The starting design is a 63-residue minibinder that sits against uridine kinase from Microbacteriaceae. Its first helix runs along the target's N-terminal loop and the helix that follows, while its second helix lends further contacts alongside. All structures and binding outcomes described here are predicted by computation, and none has been measured.

The target sequence: MMLPPTPRVLFVRQLVSAIRRDSPAGRVVVAVDGGRIGGTGFADDLAAVFREAGADTFRASLAGFHTSRAYRTRLGPETPEGYYRDAYDLVALRRVLLDPFRLGGSAGFQTASFDEARDQPVEARWLTAGPDAVLVVDGEFPLRPALRGDWNASVLLVNVPQTEAYVEDAHPREHATHLVDESDPAQPRWAAR

The starting binder: MTEKEFIKATNKVNMEMLLEYKKNLQKQLKENGDKMPESERKETEKGIKELDELYEKVEKEND

Folding the sequences together gives this model.
Amino acid sequence: MMLPPTPRVLFVRQLVSAIRRDSPAGRVVVAVDGGRIGGTGFADDLAAVFREAGADTFRASLAGFHTSRAYRTRLGPETPEGYYRDAYDLVALRRVLLDPFRLGGSAGFQTASFDEARDQPVEARWLTAGPDAVLVVDGEFPLRPALRGDWNASVLLVNVPQTEAYVEDAHPREHATHLVDESDPAQPRWAAR
Amino acid sequence: MTEKEFIKATNKVNMEMLLEYKKNLQKQLKENGDKMPESERKETEKGIKELDELYEKVEKEND
């Protein structure tokens, strides 16, 4: 029922309140940018606080939309720039998750299309959600220009290093709606732009 | 509403929730304290103290 109140839980409640102020009705899609895996714990806690507040809340990771190693190396050894360009299947991400979730109604959606650890496609379960459902997505590069319009809110964990290719292309600190310093995970803080 | 006013309002709600959670722990001690293992009772008492400290911290931040 009520989460044990810690400084971290209180901070995340403030964040949930801010997101709801800006998106008071309808479905909400939130990105958490903490690099490849650095945002997973924060995104889990964000989802938990949304559920505490009564929202029908779903979790996905961009890692579930990774491309195969064969695809990424088709033109030679993987480079940082190539990884940024090729690592995620944005077409699948939009087609099975983001577009149907935002469309609403009885449209079904999936939270993954690929199992990165096994380097294989996955047939995830099709889900449906209510009209005010929340989707929290963590992972790499969510503020790339191609995805920037897909989020109602985005959270950048400013203490997590980002690759040069991403920073130069996307300027995530300039475009995230919320900047959070999680250098002390027990006491996250708002960060200055 | 300004961002500063919004943060103050959310801190007020957080303070109310801290008091509610504290009351639940105090009720557990009053109703079940003699029946609890000593380690559980001590952890509950520690939790109450930590909630008081957190309440004061949030209250000061709301100035």

At one end of the interface, binder E3 and F6 meet target R21. In the middle, binder T10, N11 and N14 form hydrogen bonds to the target helix. At the other end, binder L18, Y21, L51 and L54 gather around the target's proline-rich stretch from P4 to P7. Each variant is built on, and compared with, the best design so far, called the template.

The first substitution, L54A, shortens a leucine on the binder's second helix that rests against target T6, P7 and L10. Introducing it greatly decreases the predicted affinity. No reliable bound arrangement emerges, probably because a methyl group cannot cover the largely nonpolar patch that leucine buries.

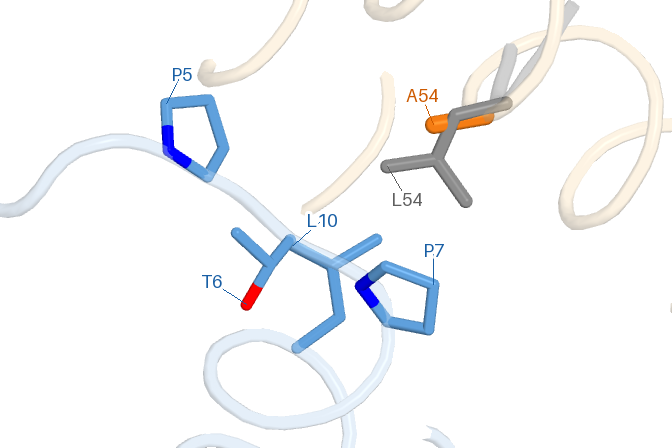
L54A is overlaid on the template's pose near target P5, T6, P7 and L10, with the old side chain gray, the new one orange and target residues blue. Throughout, dashed lines are the polar contacts of just the one model drawn; a bond that most other predictions lack is treated as absent in the text.

E61L replaces a glutamate late in the second helix that has no lasting contact with the target. Taken alone, this variant is expected to bind far less tightly than the template. Its placement becomes uncertain, which the contacts do not explain.

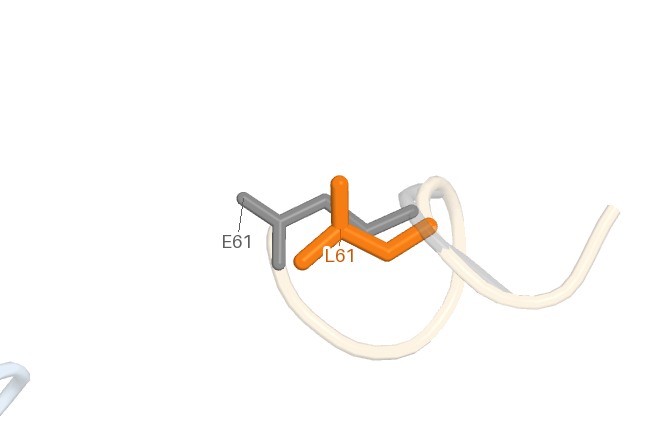
E61L is overlaid on the template's pose, with no target residue close enough to draw.

E3Q removes the charge from a first-helix glutamate that forms a salt bridge with target R21. Assessed against the target, the variant shows a large loss in computed affinity. It has no well-defined binding mode. Since glutamine is nearly the same size as glutamate, the negative charge is probably what matters.

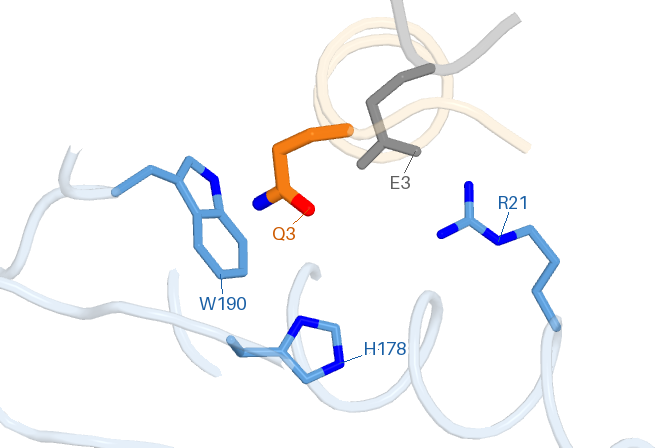
E3Q is overlaid on the template's pose near target R21, H178 and W190.

N24M exchanges a first-helix asparagine that makes no steady contact with the target. Modeling suggests that the binder gains affinity, and this variant becomes the template. Methionine makes no steady contact either, so any benefit seems indirect. It generally suits helices better than asparagine does and may stabilize the binder's fold.

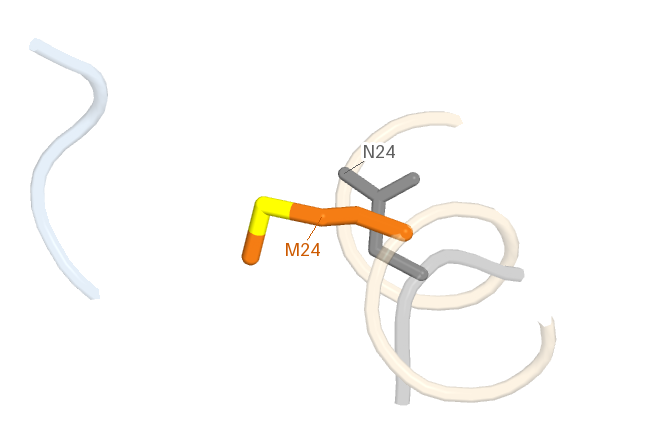
N24M is shown with no target residue close enough to draw.

L54F puts an aromatic ring in place of the leucine lying against target T6, P7 and L10. In the prediction, this looks like a long step backward. The binder finds no dependable position. With both alanine and phenylalanine faring badly, the patch appears to select for size and shape as well as hydrophobicity.

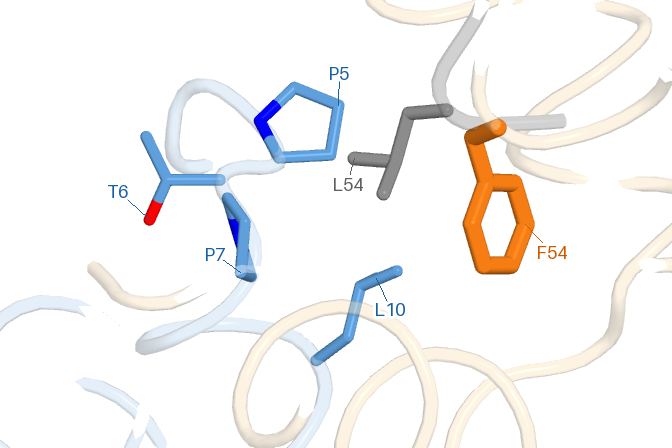
L54F is overlaid on the template's pose near target P5, T6, P7 and L10.

L51T places a smaller, partly polar side chain where a second-helix leucine touches target P5. With it present, the binder's hold is predicted to tighten, and the substitution is carried forward. Threonine only grazes target P5, but binder L54 now reaches that proline, while binder K57 loses its hydrogen bond to target Q187. Less bulk may let the helix settle differently against the loop.

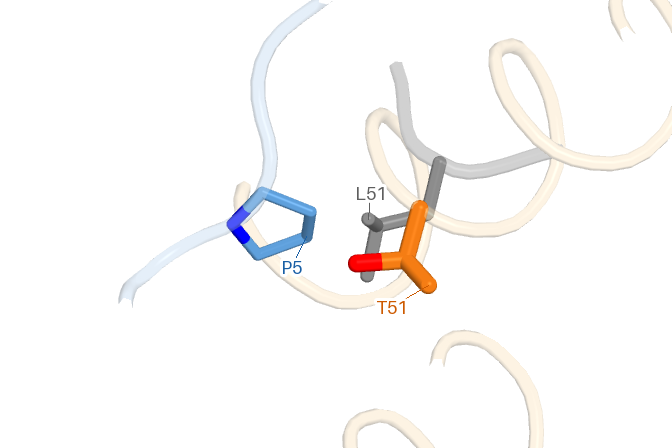
L51T is shown beside target P5.

L18I moves the branch point of a first-helix side chain that contacts target P5 and L10. Introducing it increases the predicted affinity, and it joins the template. Isoleucine keeps the same partners, while binder Y21 gains contact with target L3 and binder T51 closes against target P5. The altered shape probably improves the fit of neighboring residues.

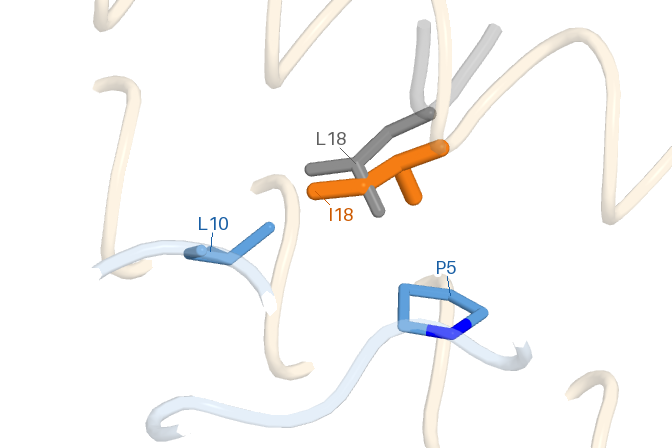
L18I is shown beside target P5 and L10.

T10L replaces the first-helix threonine that hydrogen-bonds to target Q14. On its own, this substitution is expected to make binding much weaker. No convincing complex is found. Leucine's side chain cannot form that hydrogen bond, and it may also crowd the glutamine.

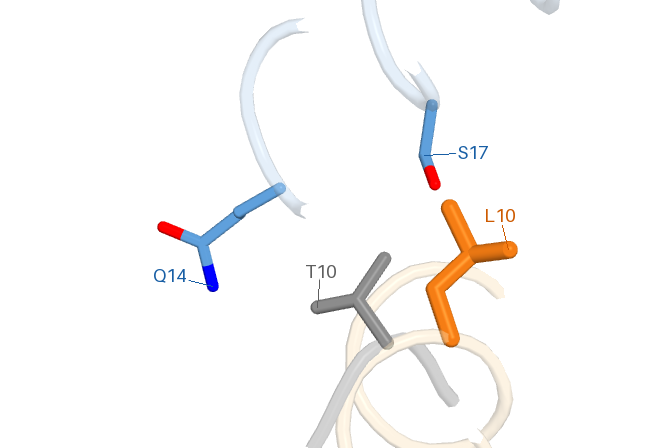
T10L is overlaid on the template's pose near target Q14 and S17.

Y21S strips the ring from a first-helix tyrosine that lies across target M2, L3, P4 and P5. The computed result is a large loss in affinity. The binder no longer has a clear seat on the target. Aromatic faces stack well against proline rings, and serine presumably offers too little surface to do that job.

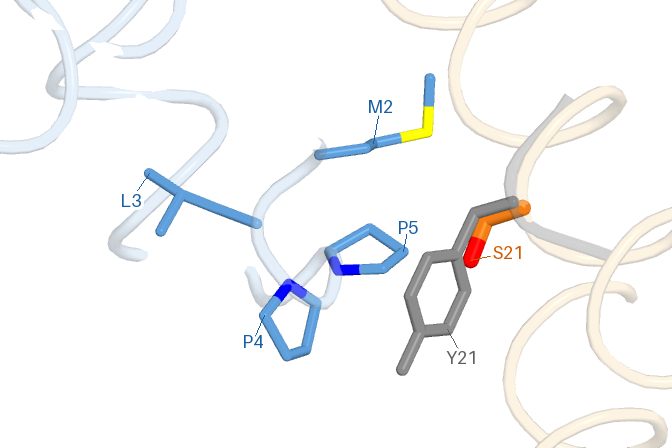
Y21S is overlaid on the template's pose near target M2, L3, P4 and P5.

F6Y adds a hydroxyl to the first-helix phenylalanine nestled against target S17, A18 and R21. Modeling suggests that the binder loses much of its affinity. Its bound position is unresolved, perhaps because the ring sits too snugly to accept a polar extension.

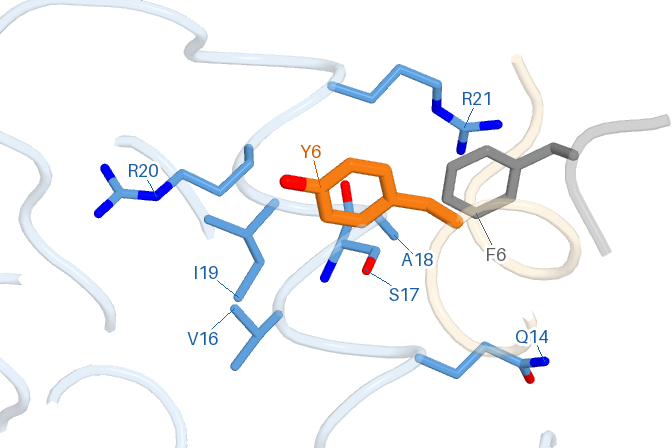
F6Y is overlaid on the template's pose among target residues including S17, A18 and R21.

N11Y installs a large ring in place of a first-helix asparagine that, in this template, only brushes target Q14. As modeled, the variant looks like a severe setback. No trustworthy arrangement results. The faint original contact hardly explains this, although tyrosine may be too bulky for the space.

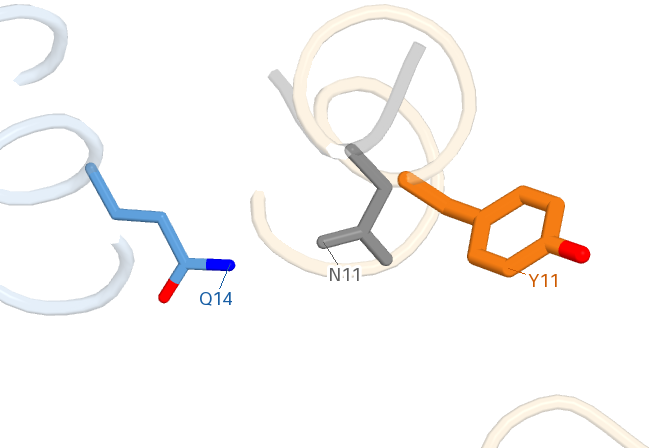
N11Y is shown beside target Q14.

N14E alters a first-helix asparagine that lies against target L10 and R13, hydrogen-bonding to R13 and to the backbone of L10. With glutamate there, the binder's hold is predicted to loosen sharply. Despite the chance of pairing with arginine, no settled complex appears. A likely reason is that a carboxylate cannot donate a hydrogen bond to a backbone carbonyl as an amide can.

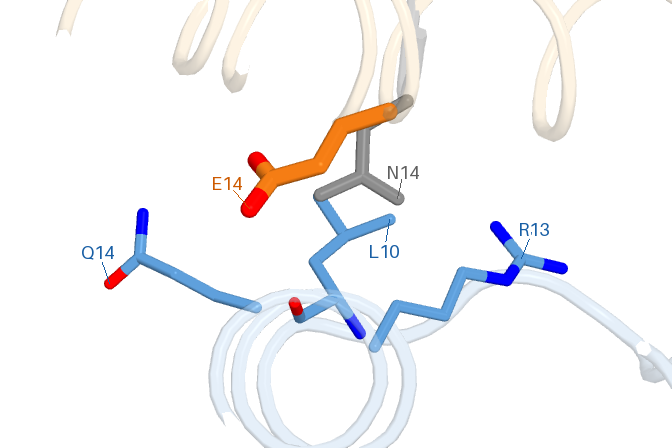
N14E is overlaid on the template's pose near target L10, R13 and Q14.

N14Q keeps the amide facing target L10 and R13 but lengthens the side chain by one carbon. Introducing it decreases the predicted affinity. Glutamine preserves the local contacts, yet binder T10 loses its hydrogen bond to target Q14, and binder I18 parts from target L10. The extra length seems to be accommodated at the neighbors' expense.

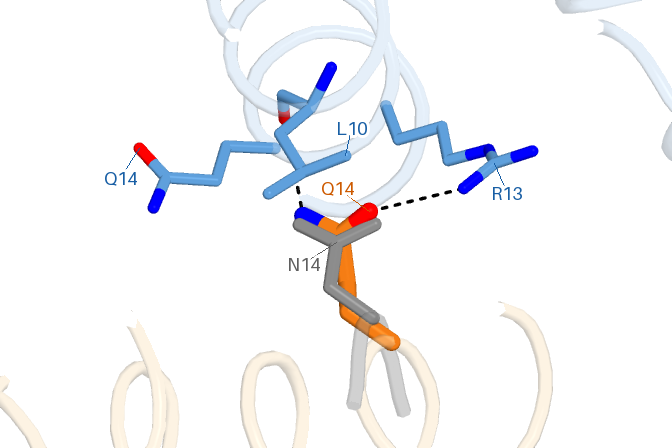
N14Q is shown beside target L10, R13 and Q14.

I18M puts an unbranched side chain where isoleucine meets target P5 and L10. Taken alone, the variant is expected to bind more tightly than the template, which it replaces. Methionine touches the same residues, so the contacts offer no direct explanation. Its flexibility may allow a closer fit than either leucine or isoleucine achieves.

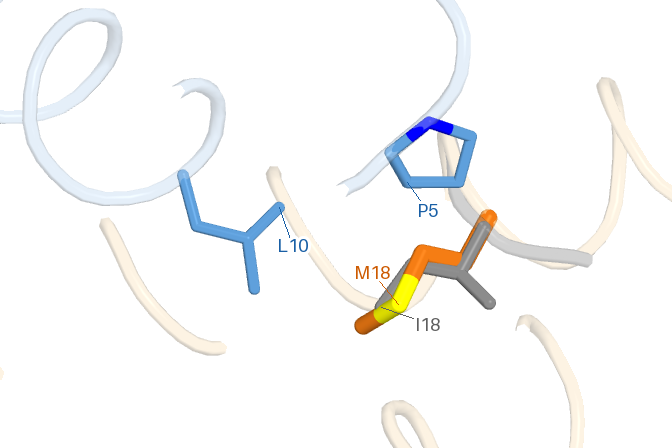
I18M is shown beside target P5 and L10.

F6Y is now made on the template carrying M18, where the phenylalanine still rests on target S17, A18 and R21. Assessed against the target, it shows a loss in computed affinity. This time the complex is defined: tyrosine keeps the packing and hydrogen-bonds to target S17 and to the backbone at S17 and A18. These bonds may not repay the cost of removing water from the hydroxyl and fitting it into a tight space.

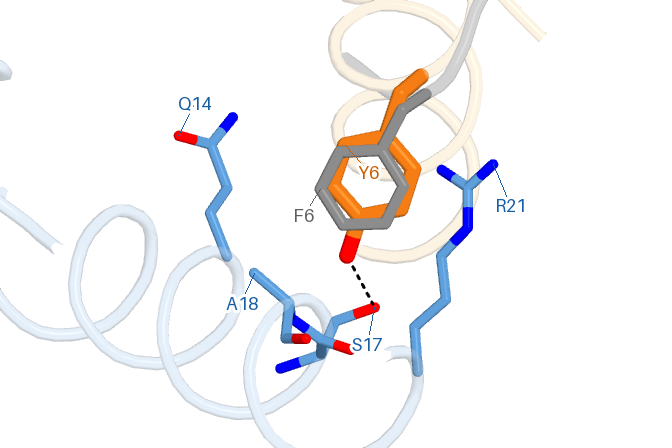
F6Y is shown beside target Q14, S17, A18 and R21.

T51F enlarges the second-helix threonine that sits against target P5. Modeling suggests a steep fall in affinity. The binder cannot be placed with any assurance. Threonine outranks both leucine and phenylalanine here, which points to limited room beside the proline.

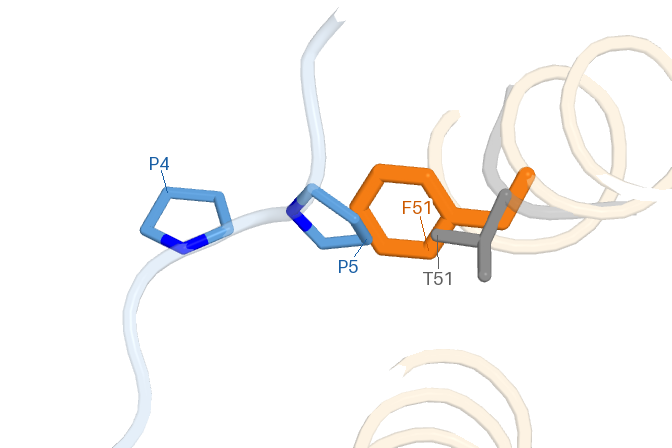
T51F is overlaid on the template's pose near target P4 and P5.

D63Q neutralizes the side chain of the binder's last residue, which lies beyond the helices and has no persistent target contact. In predicted affinity, it looks like a wash, and the template is kept. Glutamine is equally unengaged, consistent with a position that contributes little to recognition.

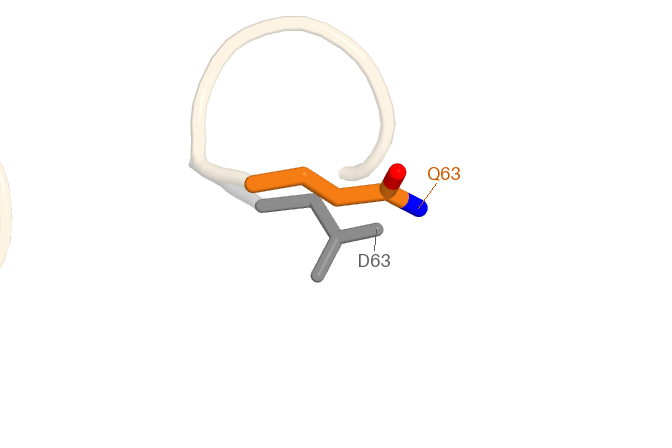
D63Q is shown with no target residue close enough to draw.

The best design overall carries L18M, N24M and L51T. It ranks far above the start in predicted binding, and its interface is modeled with confidence.

Its sequence: MTEKEFIKATNKVNMEMMLEYKKMLQKQLKENGDKMPESERKETEKGIKETDELYEKVEKEND

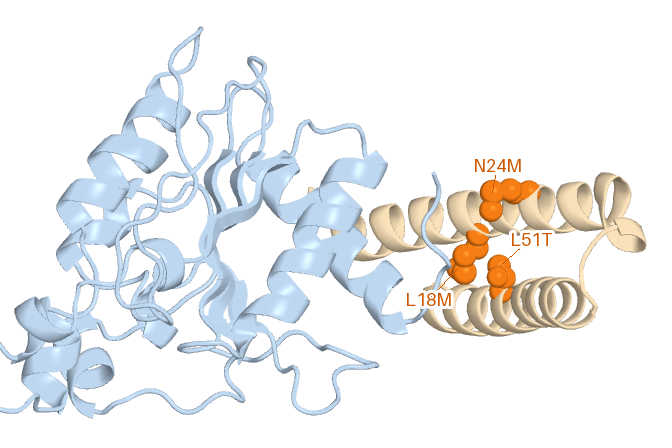
The whole final complex is shown with the target pale blue, the binder pale orange and the side chains that differ from the start as orange spheres.

For this target, the predictions favor a binder that wraps the proline-rich stretch and neighboring L10 in closely fitted side chains. On the binder, that means an aromatic ring at 21, a flexible hydrophobic residue at 18, leucine at 54 and something compact, such as threonine, at 51. Along the target helix, they favor threonine at binder position 10 for target Q14, a short amide at 14 for target R13 and the L10 backbone, phenylalanine at 6 against target S17, A18 and R21, and a negative charge at 3 for target R21. Away from the contacts, methionine is preferred to asparagine at binder position 24, and glutamate to leucine at 61.

The predictions disfavor trimming binder positions 21 or 54, putting aromatic bulk at 11, 51 or 54, neutralizing 3, placing leucine at 10, and lengthening or charging the side chain at 14. They also disfavor a hydroxyl on the ring at 6, even when it forms new hydrogen bonds.